Target, glutaminase from Chromobacterium violaceum: MNLQALIEDIRQQVLPFYDQGRVADYIPALASVPPHQFGIAIHTLDGREHACGDADTPFSIQSISKAFMLALTLQADGEQLWRHVGKEPSGNPFNSLVQLEYEHGIPRNPFINAGALVVTDRAIGHFGDAHARLLAWLREETGNAGLMADQAIAASERAHGDRNAALAHFMKSYGNLGHPVETVLDQYFHNCSIAMSCRELARAGLFLANHGLSPQTGTQYLSRSQAKQVNAVMLTCGTYDAAGEFAYRVGLPVKSGVGGGLLAVIPGKMAIAAWSPQLDARGNSVLGLEALDRFTTRTGLSIF

Starting design, a 66-residue minibinder: MTKSEILRRFREFAVTQEEVEDAEEVARGAELAREFLAAGGLDPNEAQFAKTLIRLLEARARRLEQ

A model of the two together, with the target as the first chain:
Amino acid sequence: MNLQALIEDIRQQVLPFYDQGRVADYIPALASVPPHQFGIAIHTLDGREHACGDADTPFSIQSISKAFMLALTLQADGEQLWRHVGKEPSGNPFNSLVQLEYEHGIPRNPFINAGALVVTDRAIGHFGDAHARLLAWLREETGNAGLMADQAIAASERAHGDRNAALAHFMKSYGNLGHPVETVLDQYFHNCSIAMSCRELARAGLFLANHGLSPQTGTQYLSRSQAKQVNAVMLTCGTYDAAGEFAYRVGLPVKSGVGGGLLAVIPGKMAIAAWSPQLDARGNSVLGLEALDRFTTRTGLSIF
Amino acid sequence: MTKSEILRRFREFAVTQEEVEDAEEVARGAELAREFLAAGGLDPNEAQFAKTLIRLLEARARRLEQ
């Protein structure tokens, strides 16, 4: 199968979907991103790379950082992590205090904001500076020592972060955060502000397609069982309120971010990253979803 | 009232504010949160939560008045 020709054709097929979504505007730094951009990149376990469009344009990975922070933290914390955060999709808006009260301060899953704050808190206990640890890992996996958080985006997240602060303080009142809220929030906002290209993101996600073993470094970051756990939670919780639709249309573990990125994993085969900043009503990239749908439909490479 | 009971009541109060859609009622909620903060008895984390909740409620009240 000629994967390069396939993604080039898919790009042409999805360009007409421009302007069927909107760029994220909940913080000013994201609102200014030019809307008509699309990139896609593939890294296969046999060492091949394919990319087209804006695949080398850096973008804010936002909630995609949650998948990598989960992986690092799960490796260090083991089964203890799951005592502090659940593994089920949320039935409510991802920022709900009602849900947290019902669950006594234990967030539903690691991919809603409350859950990601708990994962970050646990990571601080293991690494001290969880953001520095994540960034060092991403630099190693991508081979790009210049990866960094965009400080303007991190500052904008902090300035508009009162909802996340309320979630963190609420969970701390139940004893489910151990570190100072401002420390957890700062590292969380910096994680969300990491800028990466599609090519870099697909490379960084490739270990999830390989049972936790990185082909780039030869390092076993997760056990086979832990890699299954991360992929399973991505499948069921990774795309905000649209996890069912992504399972139906794409049939892969996917983590999305409101910067317009998607990271998809085909276990045993490859990692795929797509990016287009215009989001649907549920906060997922319009062109990114269309591209992944066409990819799995035409290749038959869903997990189903 | 014990510290445990004060904390529980404050958390219950915070949850009730997510469901309020009336601008005047939201503004009164912010005033009540200020009273919780001013009365004392909250530890530093609870005090910061109260301050954060006040900011959220005041922003919501302004949006609902528009």
């Amino acid at each position: 199968m000629n994967l390069q020709a396939l993604i080039e054709d898919i790009r042409q097929q999805v360009l007409p979907f421009y302007d069927q979504g909107r760029v994220a505007d909940y913080i000013p730094a994201l609102a200014s991103v030019p809307p008509h951009q699309f990139g896609i990149a593939i890294h296969t376990l046999d060492g091949r790379e394919h990319a087209c469009g804006d695949a080398d344009t850096p973008f804010s990975i936002q909630s995609i950082s949650k998948a990598f922070m989960l992986a690092l933290t799960l490796q260090a914390d083991g089964e203890q992590l799951w005592r502090h955060v659940g593994k089920e999709p949320s039935g409510n808006p991802f920022n709900s205090l009602v849900q947290l009260e019902y669950e006594h301060g234990i967030p539903r899953n690691p991919f809603i904001n409350a859950g990601a704050l708990v994962v970050t808190d646990r990571a601080i206990g293991h690494f001290g500076d969880a953001h520095a640890r994540l960034l060092a890992w991403l630099r190693e996996e991508t081979g790009n020592a210049g990866l960094m958080a965009d400080q303007a985006i991190a500052a904008s997240e902090r300035a508009h972060g009162d909802r996340n602060a309320a979630l963190a303080h609420f969970m701390k009142s139940y004893g489910n955060l151990g570190h100072p809220v401002e420390t957890v929030l700062d590292q969380y906002f910096h994680n969300c502000s990491i800028a990466m290209s599609c090519r870099e993101l697909a490379r960084a996600g490739l270990f999830l397609a390989n049972h936790g073993l990185s082909p780039q470094t030869g390092t076993q970051y997760l056990s086979r069982s832990q890699a299954k756990q991360v992929n399973a939670v991505m499948l069921t919780c990774g795309t905000y309120d649209a996890a069912g639709e992504f399972a139906y249309r794409v049939g892969l573990p996917v983590k999305s971010g409101v910067g317009g990125g998607l990271l998809a994993v085909i276990p045993g085969k490859m990692a795929i990253a797509a990016w287009s900043p215009q989001l649907d009503a549920r906060g997922n990239s319009v062109l990114g979803l269309e591209a992944l749908d066409r990819f799995t439909t035409r290749t038959g490479l869903s997990i189903f | 009232m014990t510290k445990s009971e004060i904390l529980r009541r404050f958390r219950e109060f915070a949850v009730t504010q997510e469901e309020v859609e009336d601008a005047e009622e939201v503004a009164r909620g912010a005033e009540l949160a200020r009273e919780f903060l001013a009365a004392g008895g909250l530890d530093p984390n609870e005090a910061q939560f109260a301050k954060t909740l006040i900011r959220l409620l005041e922003a919501r009240a302004r949006r609902l008045e528009q």

The site is mostly helical and spans two stretches of the target, N95 to Y102 and D162 to V181. It mixes nonpolar side chains (L97, V98, A165, A166, F170) with charged and polar ones (E101, D162, R163, H169, S173). The binder meets it with helices 1 and 3, and all substitutions are in the binder. Structures and binding effects here are computed, and none is measured. Each variant is made from and compared with the baseline, the best design up to that point.

R11K/E18Q/Q48V is strongly disfavored by the calculation. In the starting design, R11 hydrogen-bonds to target S173, Q48 rests on target H169, and E18 pairs with target R163 while hydrogen-bonding to the backbone of L97 and V98. Glutamine cannot keep that salt bridge, which may matter, but the variant cannot be placed reliably and the three effects cannot be separated.

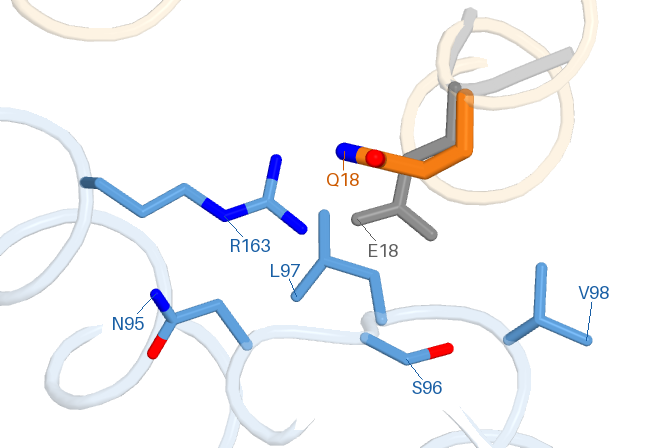
E18Q laid onto the earlier pose near target L97, V98 and R163, with the old side chain gray, the new one orange and target residues blue. The close-ups each come from a single predicted structure, whose polar contacts are dashed; only those that persist from model to model count as bonds in the text.

I6R/T52V/L56M improves predicted binding and becomes the baseline. On helix 3, V52 lies against target D162, A165 and A166, as threonine does, and M56 keeps leucine's contacts with target D162 and R163. Position 6 makes no lasting contact. Exchanging threonine's hydroxyl for a methyl plausibly suits the two alanines, although that substitution is not tested alone.

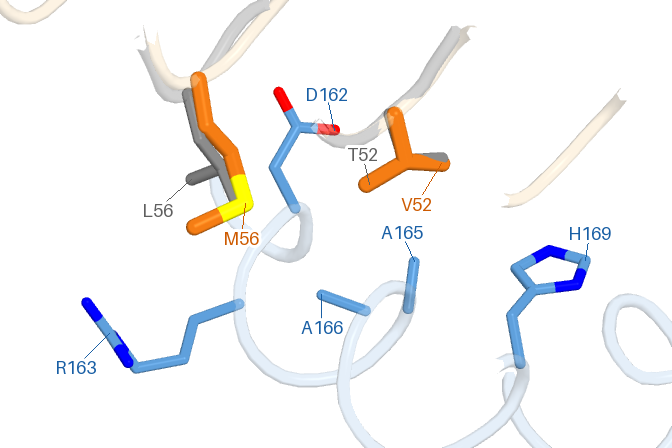
T52V and L56M beside target D162, R163, A165 and A166.

K3H/M56L is a better predicted binder and is carried forward. Leucine returns to the same target partners, D162 and R163, and neither residue at position 3 engages the target steadily. Binder R60 no longer sits close to target R163, so relief of charge repulsion may contribute.

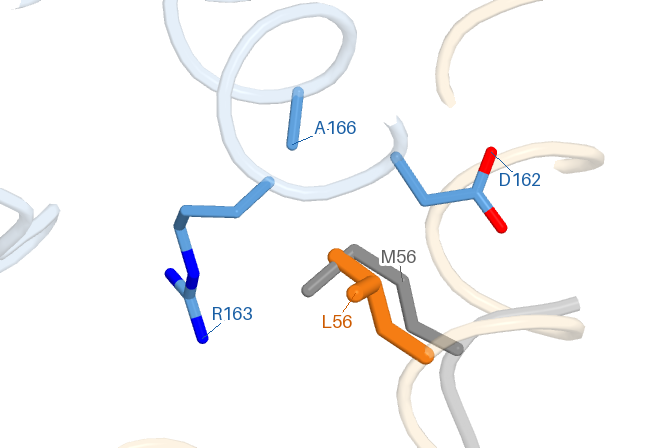
M56L with target D162, R163 and A166.

With A14F/N45K/F49N, predicted binding is much weaker. In the baseline, A14 grazes target L97, N45 hydrogen-bonds to target H169, and F49 covers target A166, H169 and F170. The variant has no dependable bound model. A small polar residue at 49 probably serves this largely nonpolar patch badly, though lysine at 45 or bulk at 14 could also be responsible.

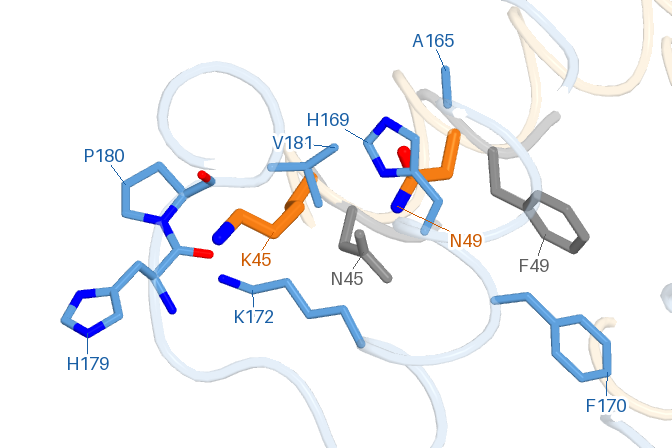
F49N and N45K laid onto the earlier pose, near target H169, F170 and K172.

R11K/E18M/F49V is a far poorer predicted binder. It alters R11, which lies on target F170 and Y174, removes the charge that pairs E18 with target R163, and shrinks the side chain over target A166, H169 and F170. Its placement is uncertain, and any of these changes could account for the loss.

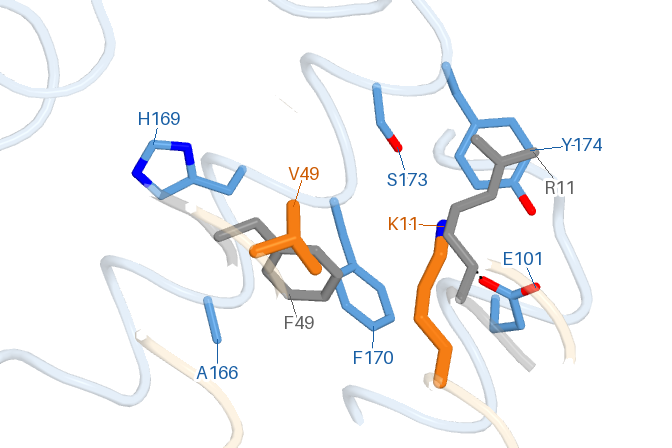
R11K and F49V with target E101, A166, H169, F170, S173 and Y174.

Q17I/V52A greatly reduces predicted binding. Position 17 has no stable contact before or after. V52 spans target D162, A165 and A166, whereas alanine reaches only A165. The likely cause is lost packing: where the target offers only small alanines, the binder has to supply the volume.

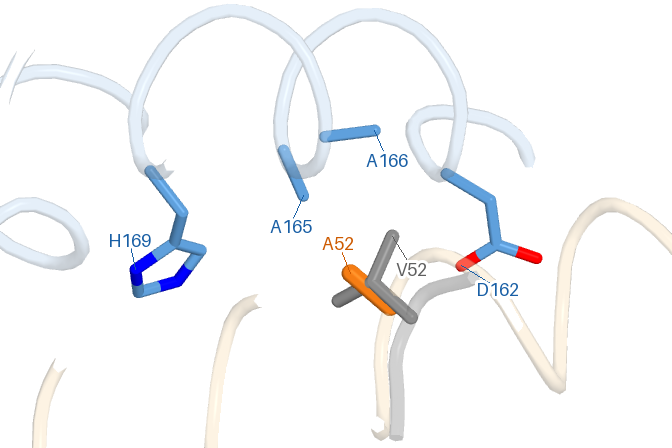
V52A opposite target D162, A165, A166 and H169.

N45Q is disfavored by the calculation. Asparagine, on helix 3, hydrogen-bonds to both the backbone and the side chain of target H169. Glutamine keeps only the packing against target K172, and binder F49 loses touch with target A166. Both residues carry an amide, so the extra methylene seems to put that group out of register with its partner.

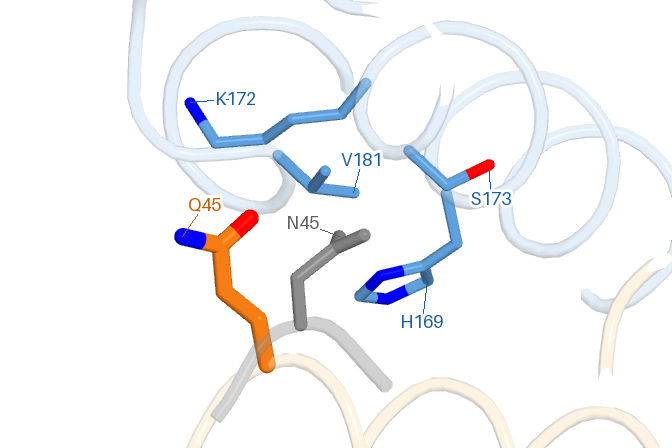
N45Q near target H169, K172, S173 and V181.

For V15I/R55H, predicted binding is much weaker. Baseline V15 nestles among target L97, V98, E101 and F170, and R55 forms a salt bridge with target D162. Isoleucine may crowd the first spot, while the shorter, mostly neutral histidine is unlikely to keep the bridge. Without a trustworthy bound model, both ideas remain inferences.

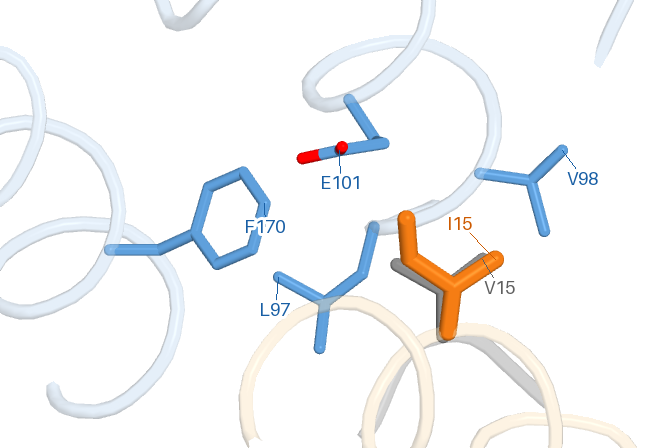
V15I laid onto the earlier pose among target L97, V98, E101 and F170.

R11K/E12D is a poorer predicted binder. Lysine still touches target F170 and hydrogen-bonds to S173, but it gives up target Y174. Position 12 keeps a negative charge near target E101 either way. Arginine's longer reach and flat guanidinium may fit this aromatic edge better, though E12D could share the cost.

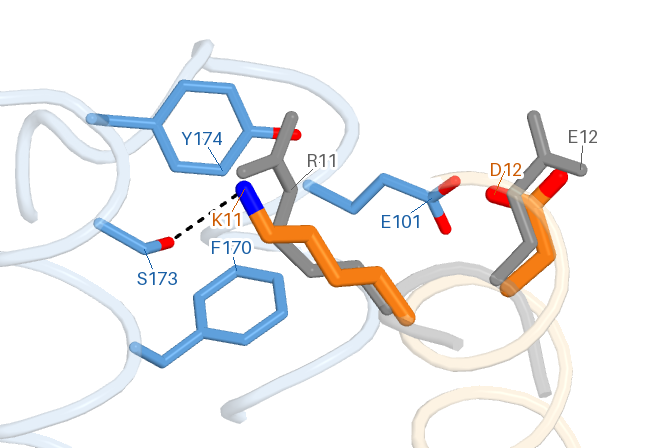
R11K and E12D beside target E101, F170, S173 and Y174.

F10L is favored by the calculation and joins the baseline. Neither side chain at this helix 1 position has a steady target contact, but binder E18 gains a hydrogen bond to the backbone of target L97. The effect appears indirect, perhaps a small shift in how the helix sits.

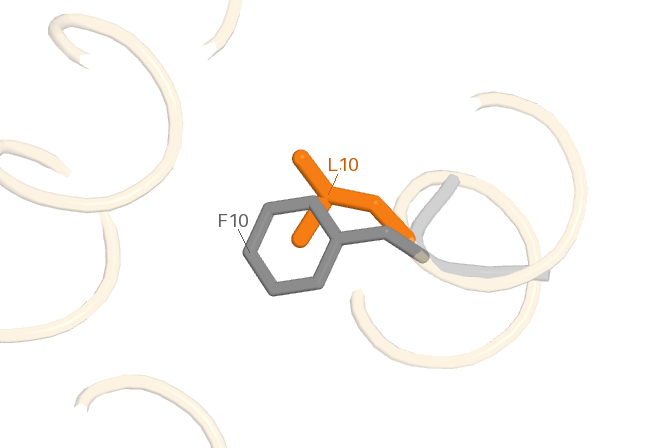
F10L, with no target residue near enough to draw.

With F49I, predicted binding is sharply reduced. Isoleucine retains target H169 but loses A166 and F170. Helix 1 changes too: V15 and E18 lose contacts with target L97, and R11 trades a hydrogen bond to the backbone of target S173 for a salt bridge with E101. A side chain that branches next to the backbone may be unable to extend across the patch.

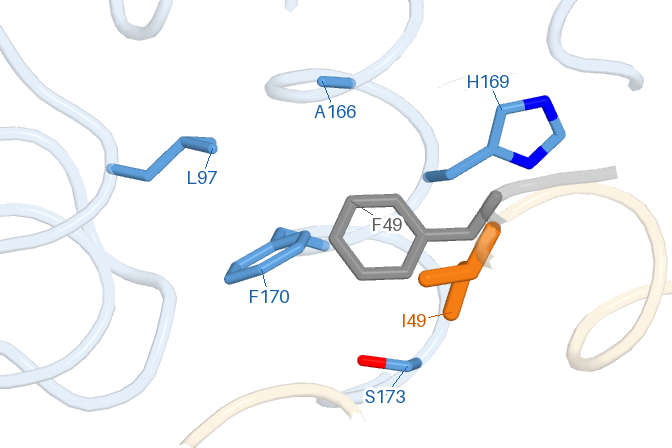
F49I with target L97, A166, H169, F170 and S173.

Q17I/F49L gives stronger predicted binding, and both substitutions are kept. Leucine holds target A166, H169 and F170, so an aromatic ring is not required, and the contrast with isoleucine suggests that shape matters. I17 only brushes target L97 and R163. Along helix 1, H3 gains a hydrogen bond to the backbone of target S173, L7 meets target Y174 and L10 meets target F170, while R11 lets go of F170 and S173. The credit cannot be divided, but the presence of Q17I here further implicates V52A in the earlier Q17I/V52A result.

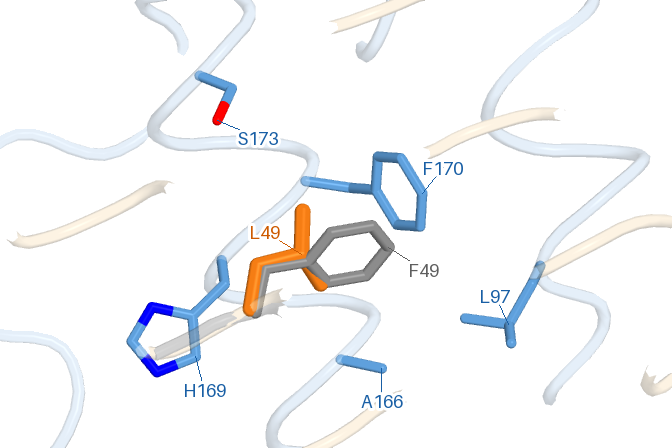
F49L with target L97, A166, H169, F170 and S173.

N45T/E46Q is heavily disfavored by the calculation. Baseline N45 hydrogen-bonds to target H169 and S173, whereas threonine merely rests against K172 and S173. Position 46 skims target S173 in both forms. Binder L10 and L53 also come away from target F170. The lost hydrogen bonds are the likeliest cause, in keeping with N45Q.

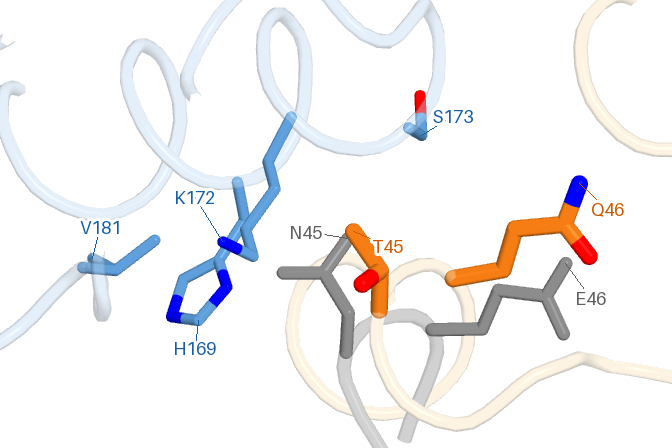
N45T and E46Q near target H169, K172, S173 and V181.

L49H/R55N is a much poorer predicted binder. It puts a polar ring where leucine covers target A166, H169 and F170, and removes the positive charge facing target D162. Either change could be costly, and no reliable bound arrangement emerges to tell them apart.

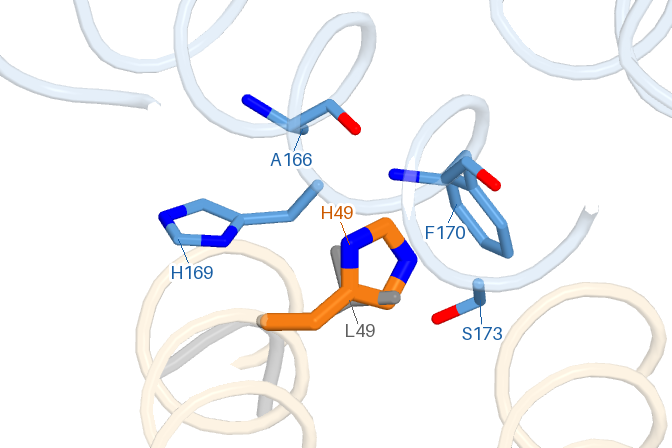
L49H laid onto the earlier pose by target A166, H169, F170 and S173.

L10F/R63E leaves predicted binding essentially unchanged, and the baseline stands. Phenylalanine contacts target F170 as leucine does, although binder L53 loses its own contact there. Position 63 has no steady partner with either charge. Leucine's earlier advantage at 10 may depend on its surroundings, or R63E may offset its loss.

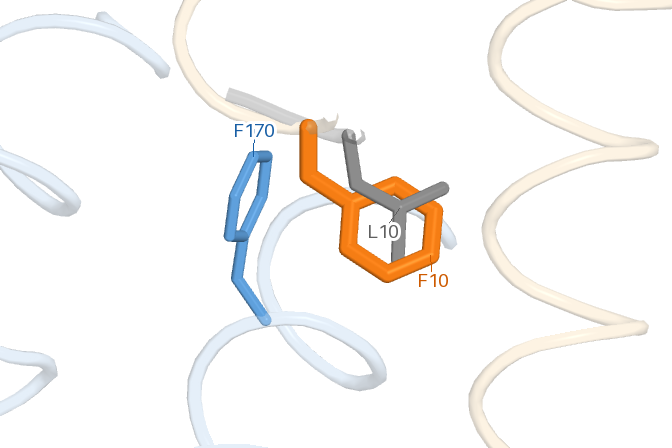
L10F next to target F170.

With N45W/L53M, predicted binding is far weaker. Tryptophan leans on target K172 without asparagine's hydrogen bonds, and methionine at 53 leaves target F170 for a glancing contact with L97. Binder H3 loses its bond to target S173 and A14 its contact with target F170, although V15 gains target V98. Bulk at 45 apparently cannot replace well-placed polar groups, but L53M may add to the loss.

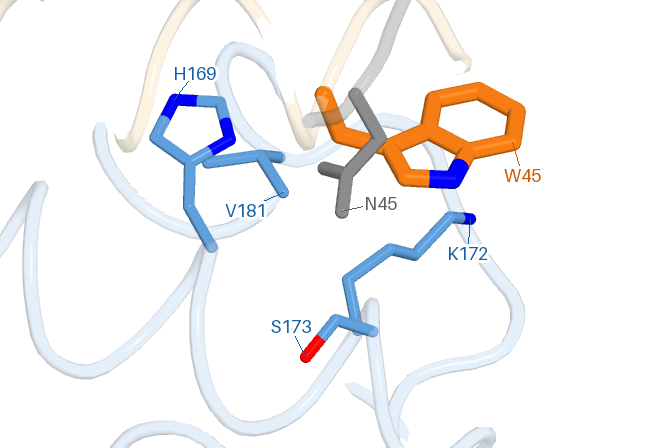
N45W beside target H169, K172, S173 and V181.

The best design overall carries K3H/I6R/F10L/Q17I/F49L/T52V. It is a far better predicted binder than the starting design, and its interface is modelled with confidence.

Final design: MTHSERLRRLREFAVTIEEVEDAEEVARGAELAREFLAAGGLDPNEAQLAKVLIRLLEARARRLEQ

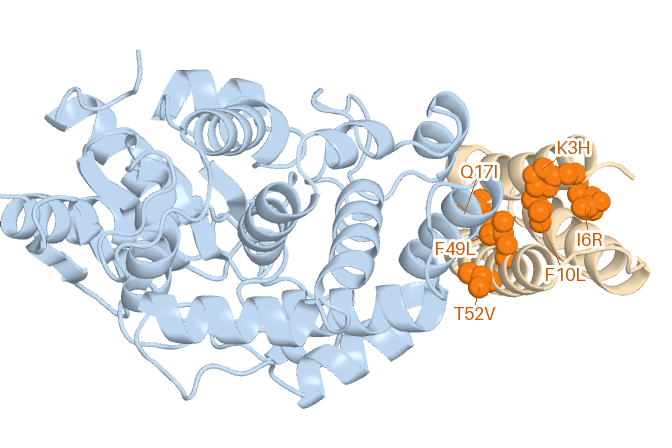
The final complex, with the target pale blue, the binder pale orange and the side chains that differ from the start as orange spheres.

Against this target, the predictions favor a nonpolar center bordered by precise polar contacts. On binder helix 3, that means leucine or phenylalanine at 49 across target A166, H169 and F170, valine at 52 over the target alanines, and asparagine at 45 to hydrogen-bond with target H169 and S173. Binder L7, L10, A14 and L53 complete the cover of target F170. Around this center, the favored design pairs binder E18 with target R163, binder R55 with target D162 and binder R11 with target E101, although these positions are only ever changed alongside others. The clearest things to avoid are isoleucine at 49 and replacing asparagine at 45. Variants with several substitutions also argue against valine or polar residues at 49, alanine at 52, lysine at 11, and loss of the charges at 18 and 55.